Target, a DUF3168 domain-containing protein from Lactobacillales: MIKPSITQELYDTIYFNLEKMCYTVYEKLPEEEVPYPFIVMGPIHKRHRNLKTAIGVICDVDIDVWGDSESRFSVDSIIDEIDSVTRINTDSWKFIKRINESDCQILHDNSTDHDLLHGVMSLVFESR

Starting design, a 77-residue helical minibinder: SPLSEFQQRLLISALRNWRRGRPRNKAQAERLRRRLESPEVREAVRKVLENGPEDAKEEVRELVRQLEEAIREVEAQ

Co-folded model of the target and the binder:
């Protein structure tokens, strides 16, 4: 049975929560240069997981946080705040973060004249 | 339409960073494969390879090759 918009509900909830925190969030790479820091949300990947008595839904959430050398503290703060969220309730679903399957890193691109900071967040949430 | 210079810069930076954060296990390799195969990334890569400056084309080709190799190395373990 197709459940209506589980990934859309999760995506919209995360997106709006980030905007409520006053972060700049995009659904794709911005076409014009924008102030750092900013967030880009990737599409949510849904997969199924067999549980003892039911099939669970697992959602992979990819979030990219971009900054420059002057925004390192802000990038760290954004990542910490996002990473601290262990439960997300949408209209139809309750999600719990699978901490051991989630990962985040801050990486530097030092191949150009300008340092870029890139927070790479690979989050995993399970529906209940 | 072609990528803007800014979008191209961010794409290449992301690819470089994913190379540096190489997958260490099969779950991470699968996650990286999905990032590379996502519609946005695939389209951005395609646009650079079709319409980008030659230096960018060569770098993007090499980065994608290296990422796919890193994924295959983990998958073979």

The target site spans strands bearing Phe38, Trp66, Leu107 and the acidic Asp60 and Asp62, plus a loop containing Glu31, Glu32 and Glu33. All structures and binding outcomes here are computed predictions, with no measurements behind them.

Each swap alters the current lead, the best binder so far. Contact partners are target residues.

## Design 1

Problem: In helix 1, binder Asn17 touches Leu107 and hydrogen-bonds to His118. How is binding affected by N17S?

Solution: Positively, by prediction, so N17S is kept. Serine retains both contacts and also nestles against His118, suggesting that a smaller side chain fits better.

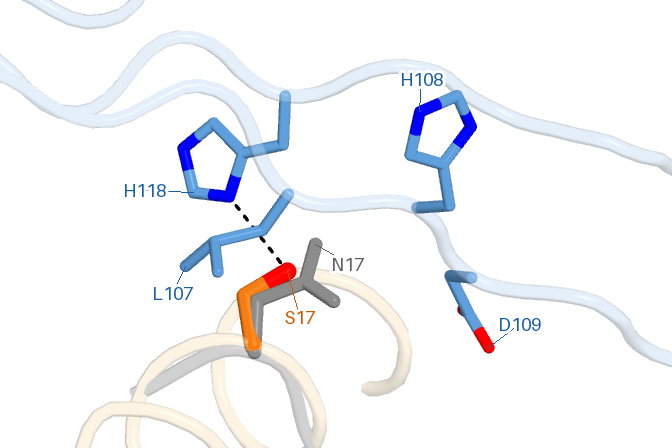
N17S, with the old side chain gray, the new one orange, and target residues including Leu107 and His118 blue. In every panel, a dashed line is a polar contact in that particular model; only those that persist from model to model count as bonds in the text.

## Design 2

Problem: Binder Ser17 now sits against Leu107 and His118. Is S17M an improvement over the current lead?

Solution: No, it's a predicted step backward. Methionine reaches more target residues but loses the His118 hydrogen bond, and its bulk may disturb neighboring packing.

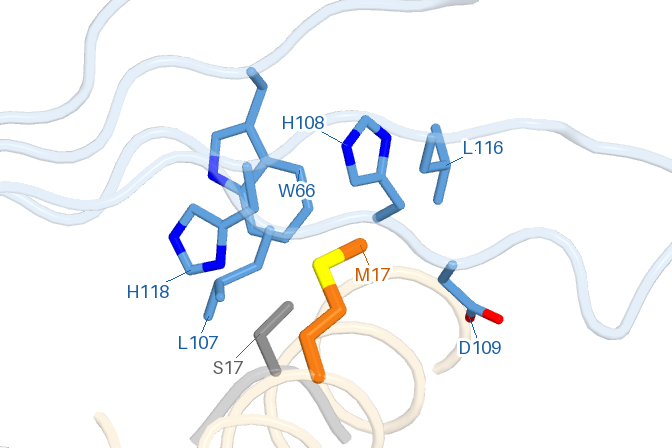
S17M among target Leu107, Asp109, Leu116 and His118.

## Design 3

Problem: In helix 1, binder Phe6 rests against Pro30, Glu32, Glu33 and Phe38. How does F6W look for binding?

Solution: Poor; modelled binding deteriorates sharply. Tryptophan adds hydrogen bonds to the loop backbone, but binder Gln7 and Glu40 lose contacts. The larger ring may unsettle the fit along this loop.

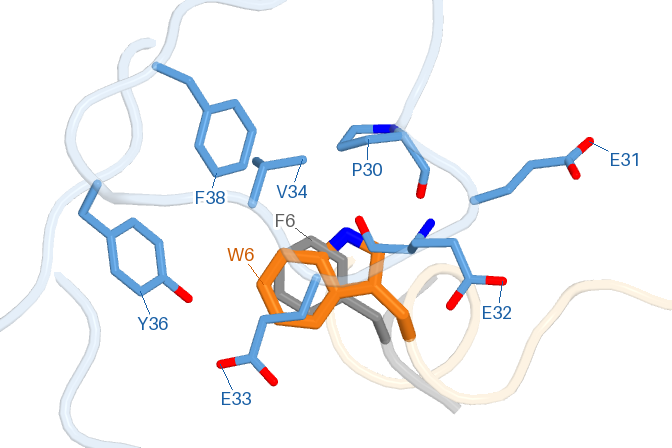
F6W beside target Pro30, Glu32, Glu33 and Phe38.

## Design 4

Problem: In helix 3, binder Glu40 touches Lys28 and hydrogen-bonds to the Leu29 backbone. How is binding affected by E40R?

Solution: Negatively, in the model. Arginine bonds to the Glu27 and Met41 backbones instead. A long, positive side chain may be unwelcome near Lys28.

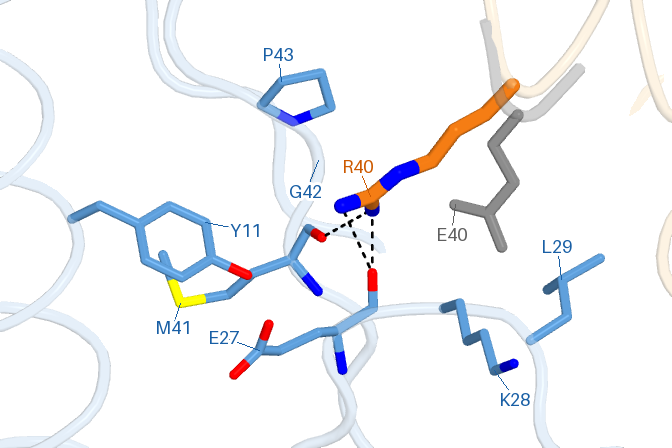
E40R near target Glu27, Lys28, Leu29 and Met41.

## Design 5

Problem: In helix 2, binder Arg34 touches His45 and forms salt bridges with Asp60 and Asp62. Does R34K improve on the current lead?

Solution: No, predicted binding is on par, so arginine stays. Lysine loses Asp62 and sits near the positive Arg47, but keeping His45 and the Asp60 bridge apparently suffices.

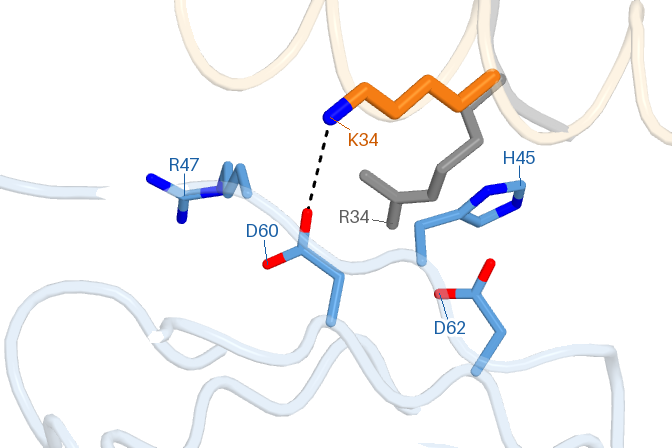
R34K with target His45, Arg47, Asp60 and Asp62.

## Design 6

Problem: In helix 1, binder Gln7 lies along Leu29, Pro30 and Glu31, hydrogen-bonding to the Leu29 backbone. How does Q7E look?

Solution: Poor; predicted binding falls steeply. Of those contacts, glutamate keeps only Glu31, and repulsion between the two acids is the likely cause.

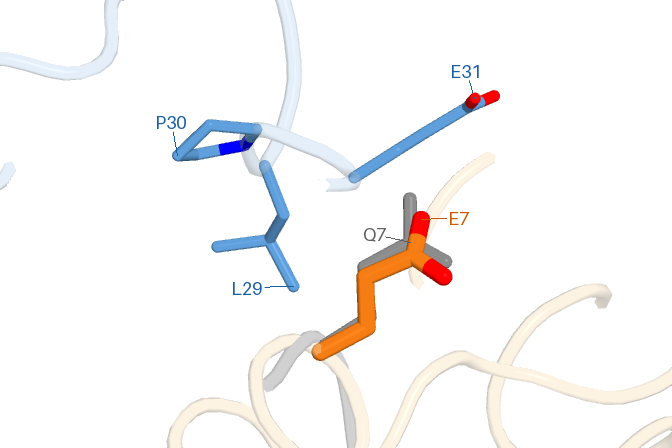
Q7E beside target Leu29, Pro30 and Glu31.

## Design 7

Problem: In helix 1, binder Arg9 forms a salt bridge with Glu33 and a hydrogen bond with His114. How is binding affected by R9Y?

Solution: It isn't, really, in the prediction, and arginine remains. Tyrosine gives up both links and leans on Leu116, where nonpolar contact may compensate.

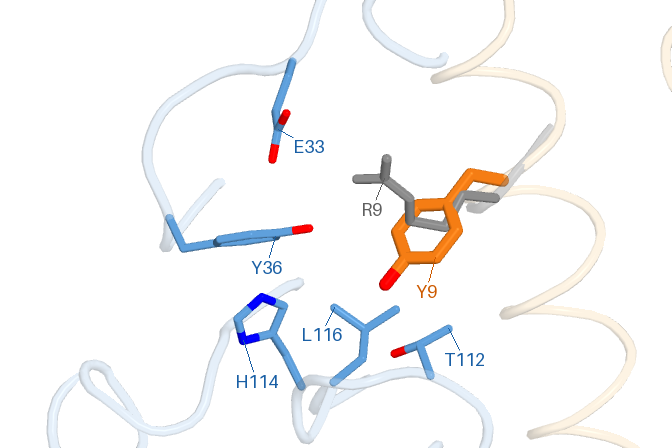
R9Y near target Glu33, His114 and Leu116.

## Design 8

Problem: Binder Glu40 still reaches Lys28 and the Leu29 backbone. Is E40D an improvement?

Solution: No, it's computed to be on par and is set aside. The shorter aspartate only grazes Glu27 and Lys28. The old contacts seem dispensable, so arginine's earlier penalty probably reflects its charge or size.

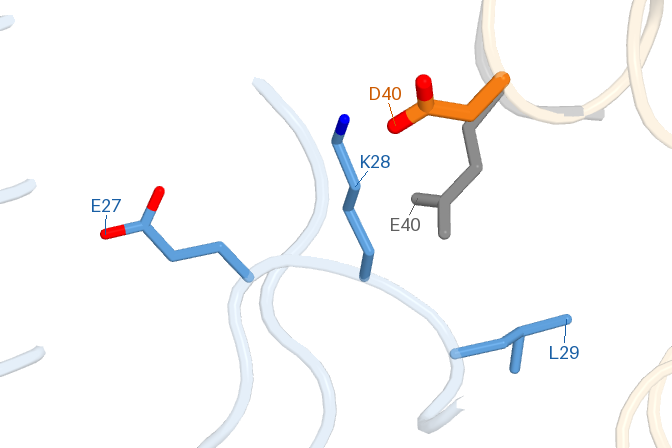
E40D with target Glu27, Lys28 and Leu29.

## Design 9

Problem: Binder Gln7 still lines the target loop and bonds to the Leu29 backbone. How does Q7R look?

Solution: Unremarkable, with predicted binding unchanged, so glutamine stays. Arginine preserves the loop packing and forms a salt bridge with Glu31, perhaps balancing contacts lost here and elsewhere.

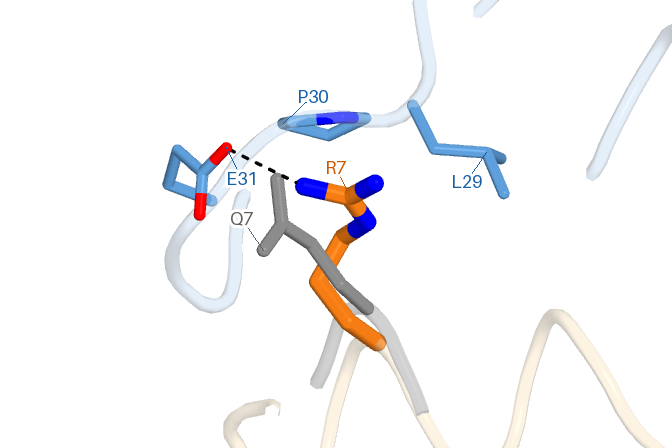
Q7R alongside target Leu29, Pro30 and Glu31.

## Design 10

Problem: In helix 3, binder Val41 makes no lasting contact with the target. How is binding affected by V41I?

Solution: Positively, the model predicts, and V41I joins the current lead. Isoleucine makes no lasting contact either, so the contacts leave this gain unexplained.

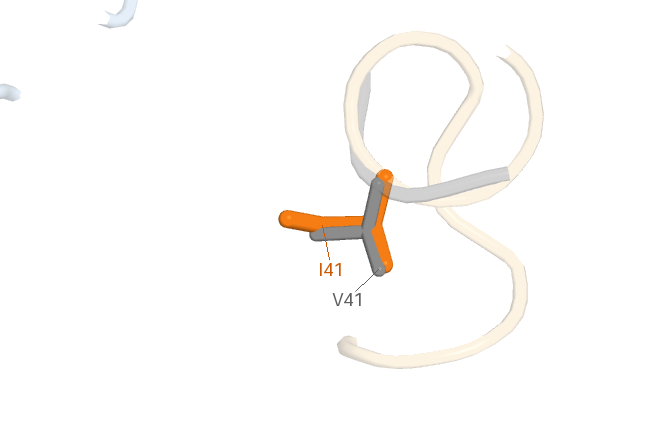
V41I, with no target residue close enough to draw.

## Design 11

Problem: Binder Phe6 now touches Pro30, Glu32, Glu33, Tyr36 and Phe38. Is F6D an improvement over the current lead?

Solution: No, it's a large predicted step backward. Aspartate bonds to the Glu33 backbone but abandons Pro30, Tyr36 and Phe38. Placing a negative charge against an acidic loop probably compounds the loss of nonpolar packing.

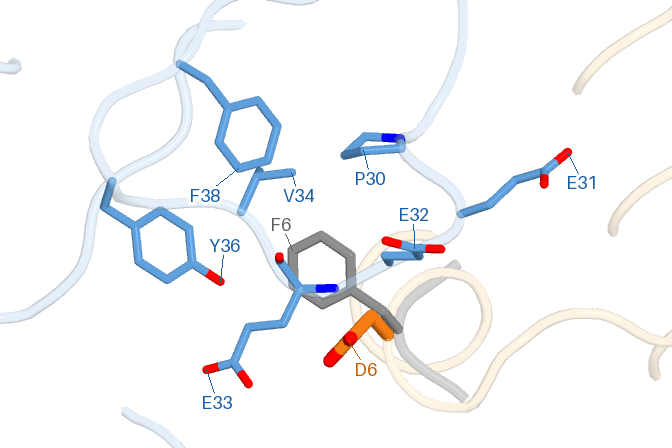
F6D among target Pro30, Glu33, Tyr36 and Phe38.

## Design 12

Problem: In helix 1, binder Arg20 rests on Leu107 and hydrogen-bonds to the His108 backbone. How does R20E look?

Solution: Unremarkable; computed binding holds steady, and the swap is dropped. Glutamate merely brushes Leu107, suggesting that arginine's contacts contribute little.

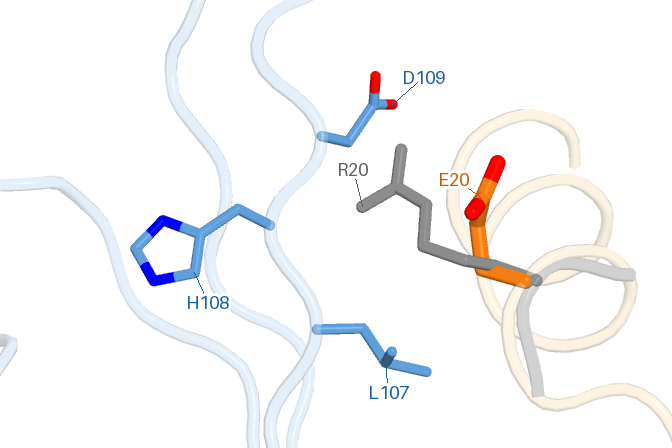
R20E near target Leu107, His108 and Asp109.

## Design 13

Problem: Binder Arg20 thus still meets Leu107 and His108. How is binding affected by R20F?

Solution: Hardly at all, by prediction, so arginine stays again. Phenylalanine lies against Leu107 without the hydrogen bond, another sign of a tolerant position.

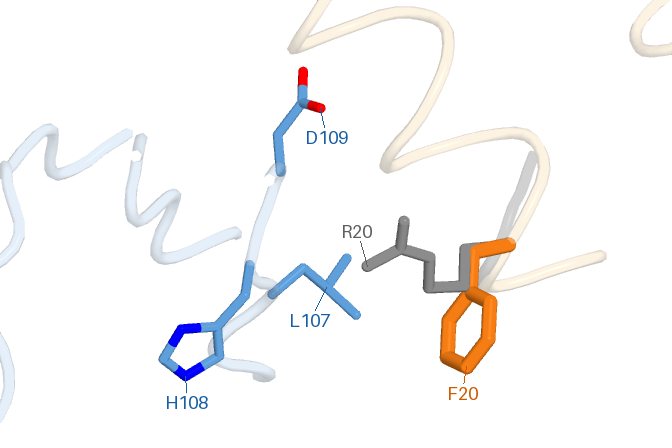
R20F beside target Leu107, His108 and Asp109.

## Design 14

Problem: In the loop after helix 1, binder Gly21 only skims Gln105. Is G21I an improvement?

Solution: Yes, a predicted improvement, and it is carried forward. Isoleucine settles against Gln105, Leu107 and Val120, likely covering a largely nonpolar patch that glycine cannot reach.

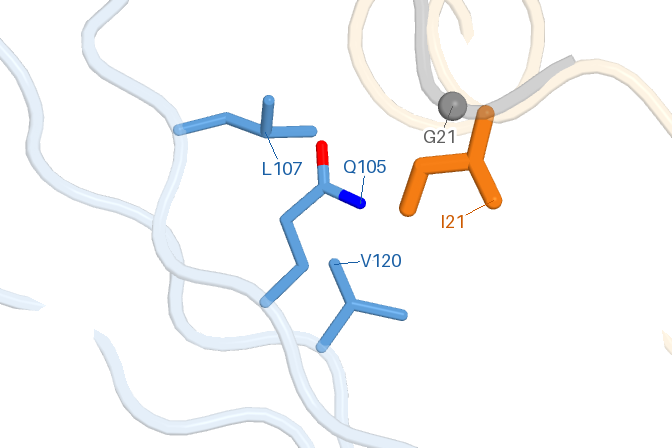
G21I with target Gln105, Leu107 and Val120.

## Design 15

Problem: Binder Gln7 retains its hydrogen bond and its contacts from Leu29 to Glu31. How does Q7L look?

Solution: Unremarkable, with modelled binding unchanged; glutamine remains. Leucine touches Leu29 and Glu31 but cannot make the hydrogen bond. Packing and avoiding negative charge probably matter more than that bond.

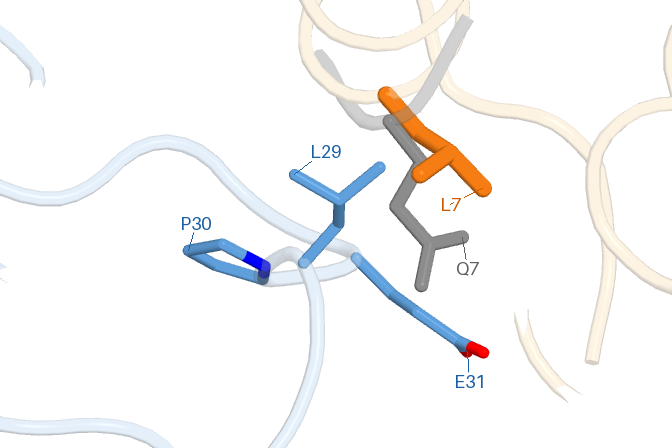
Q7L next to target Leu29, Pro30 and Glu31.

## Design 16

Problem: In helix 4, binder Glu68 has no consistent target partner. How is binding affected by E68K?

Solution: It isn't, really, in the model, so glutamate stays. Lysine also finds no partner, which may be why reversing the charge matters so little.

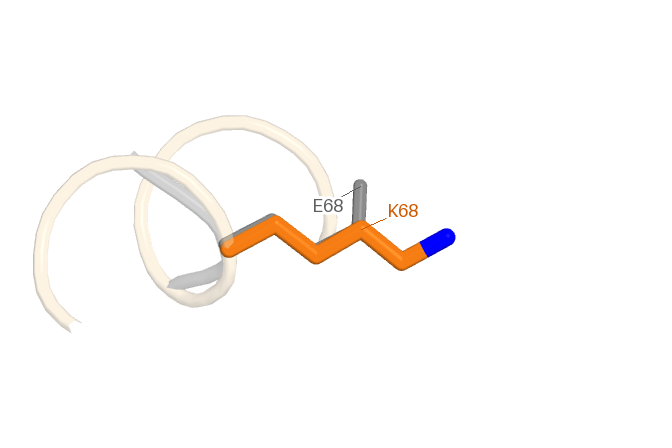
E68K, with no target residue near enough to show.

## Design 17

Problem: Binder Phe6 now contacts Pro30, Glu32, Glu33, Val34, Tyr36 and Phe38. Is F6L an improvement over the current lead?

Solution: No, expected binding is on par, and phenylalanine stays. Leucine touches just Pro30 and Glu33, suggesting that a medium-sized nonpolar side chain is enough.

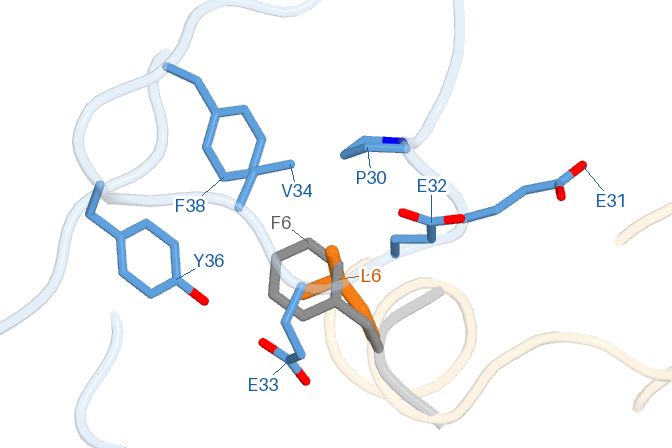
F6L among target Pro30, Glu33, Tyr36 and Phe38.

## What the target wants

The best design combines N17S, G21I and V41I, and is predicted to bind far better than the starting design.

Final sequence: SPLSEFQQRLLISALRSWRRIRPRNKAQAERLRRRLESPEIREAVRKVLENGPEDAKEEVRELVRQLEEAIREVEAQ

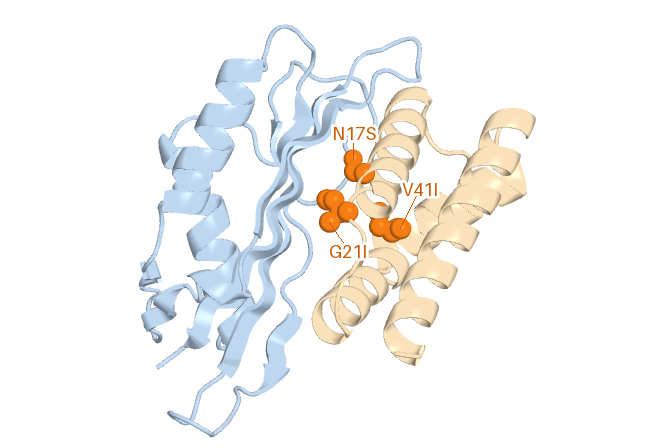
The final complex, with the target pale blue, the binder pale orange and the changed side chains as orange spheres.

The predictions favor phenylalanine or leucine at binder position 6 and glutamine, arginine or leucine at 7, against the target's acidic loop. Over the strands, they favor a small hydrogen-bonding serine at 17 and a nonpolar isoleucine at 21. Isoleucine at 41 also helps, for reasons that are unclear.

In the modelled interface, binder Leu10 and Ala14 cover target Trp66, while binder Arg31, Arg34 and Arg35 pair with the patch of target Asp60, Asp62 and Asp64. Of these binder residues only Arg34 is tested, and lysine serves about as well. Binder positions 9, 20 and 68 tolerate the swaps tried.

The predictions disfavor methionine at binder position 17, arginine at 40 and, most strongly, tryptophan at 6 or an acidic side chain at 6 or 7.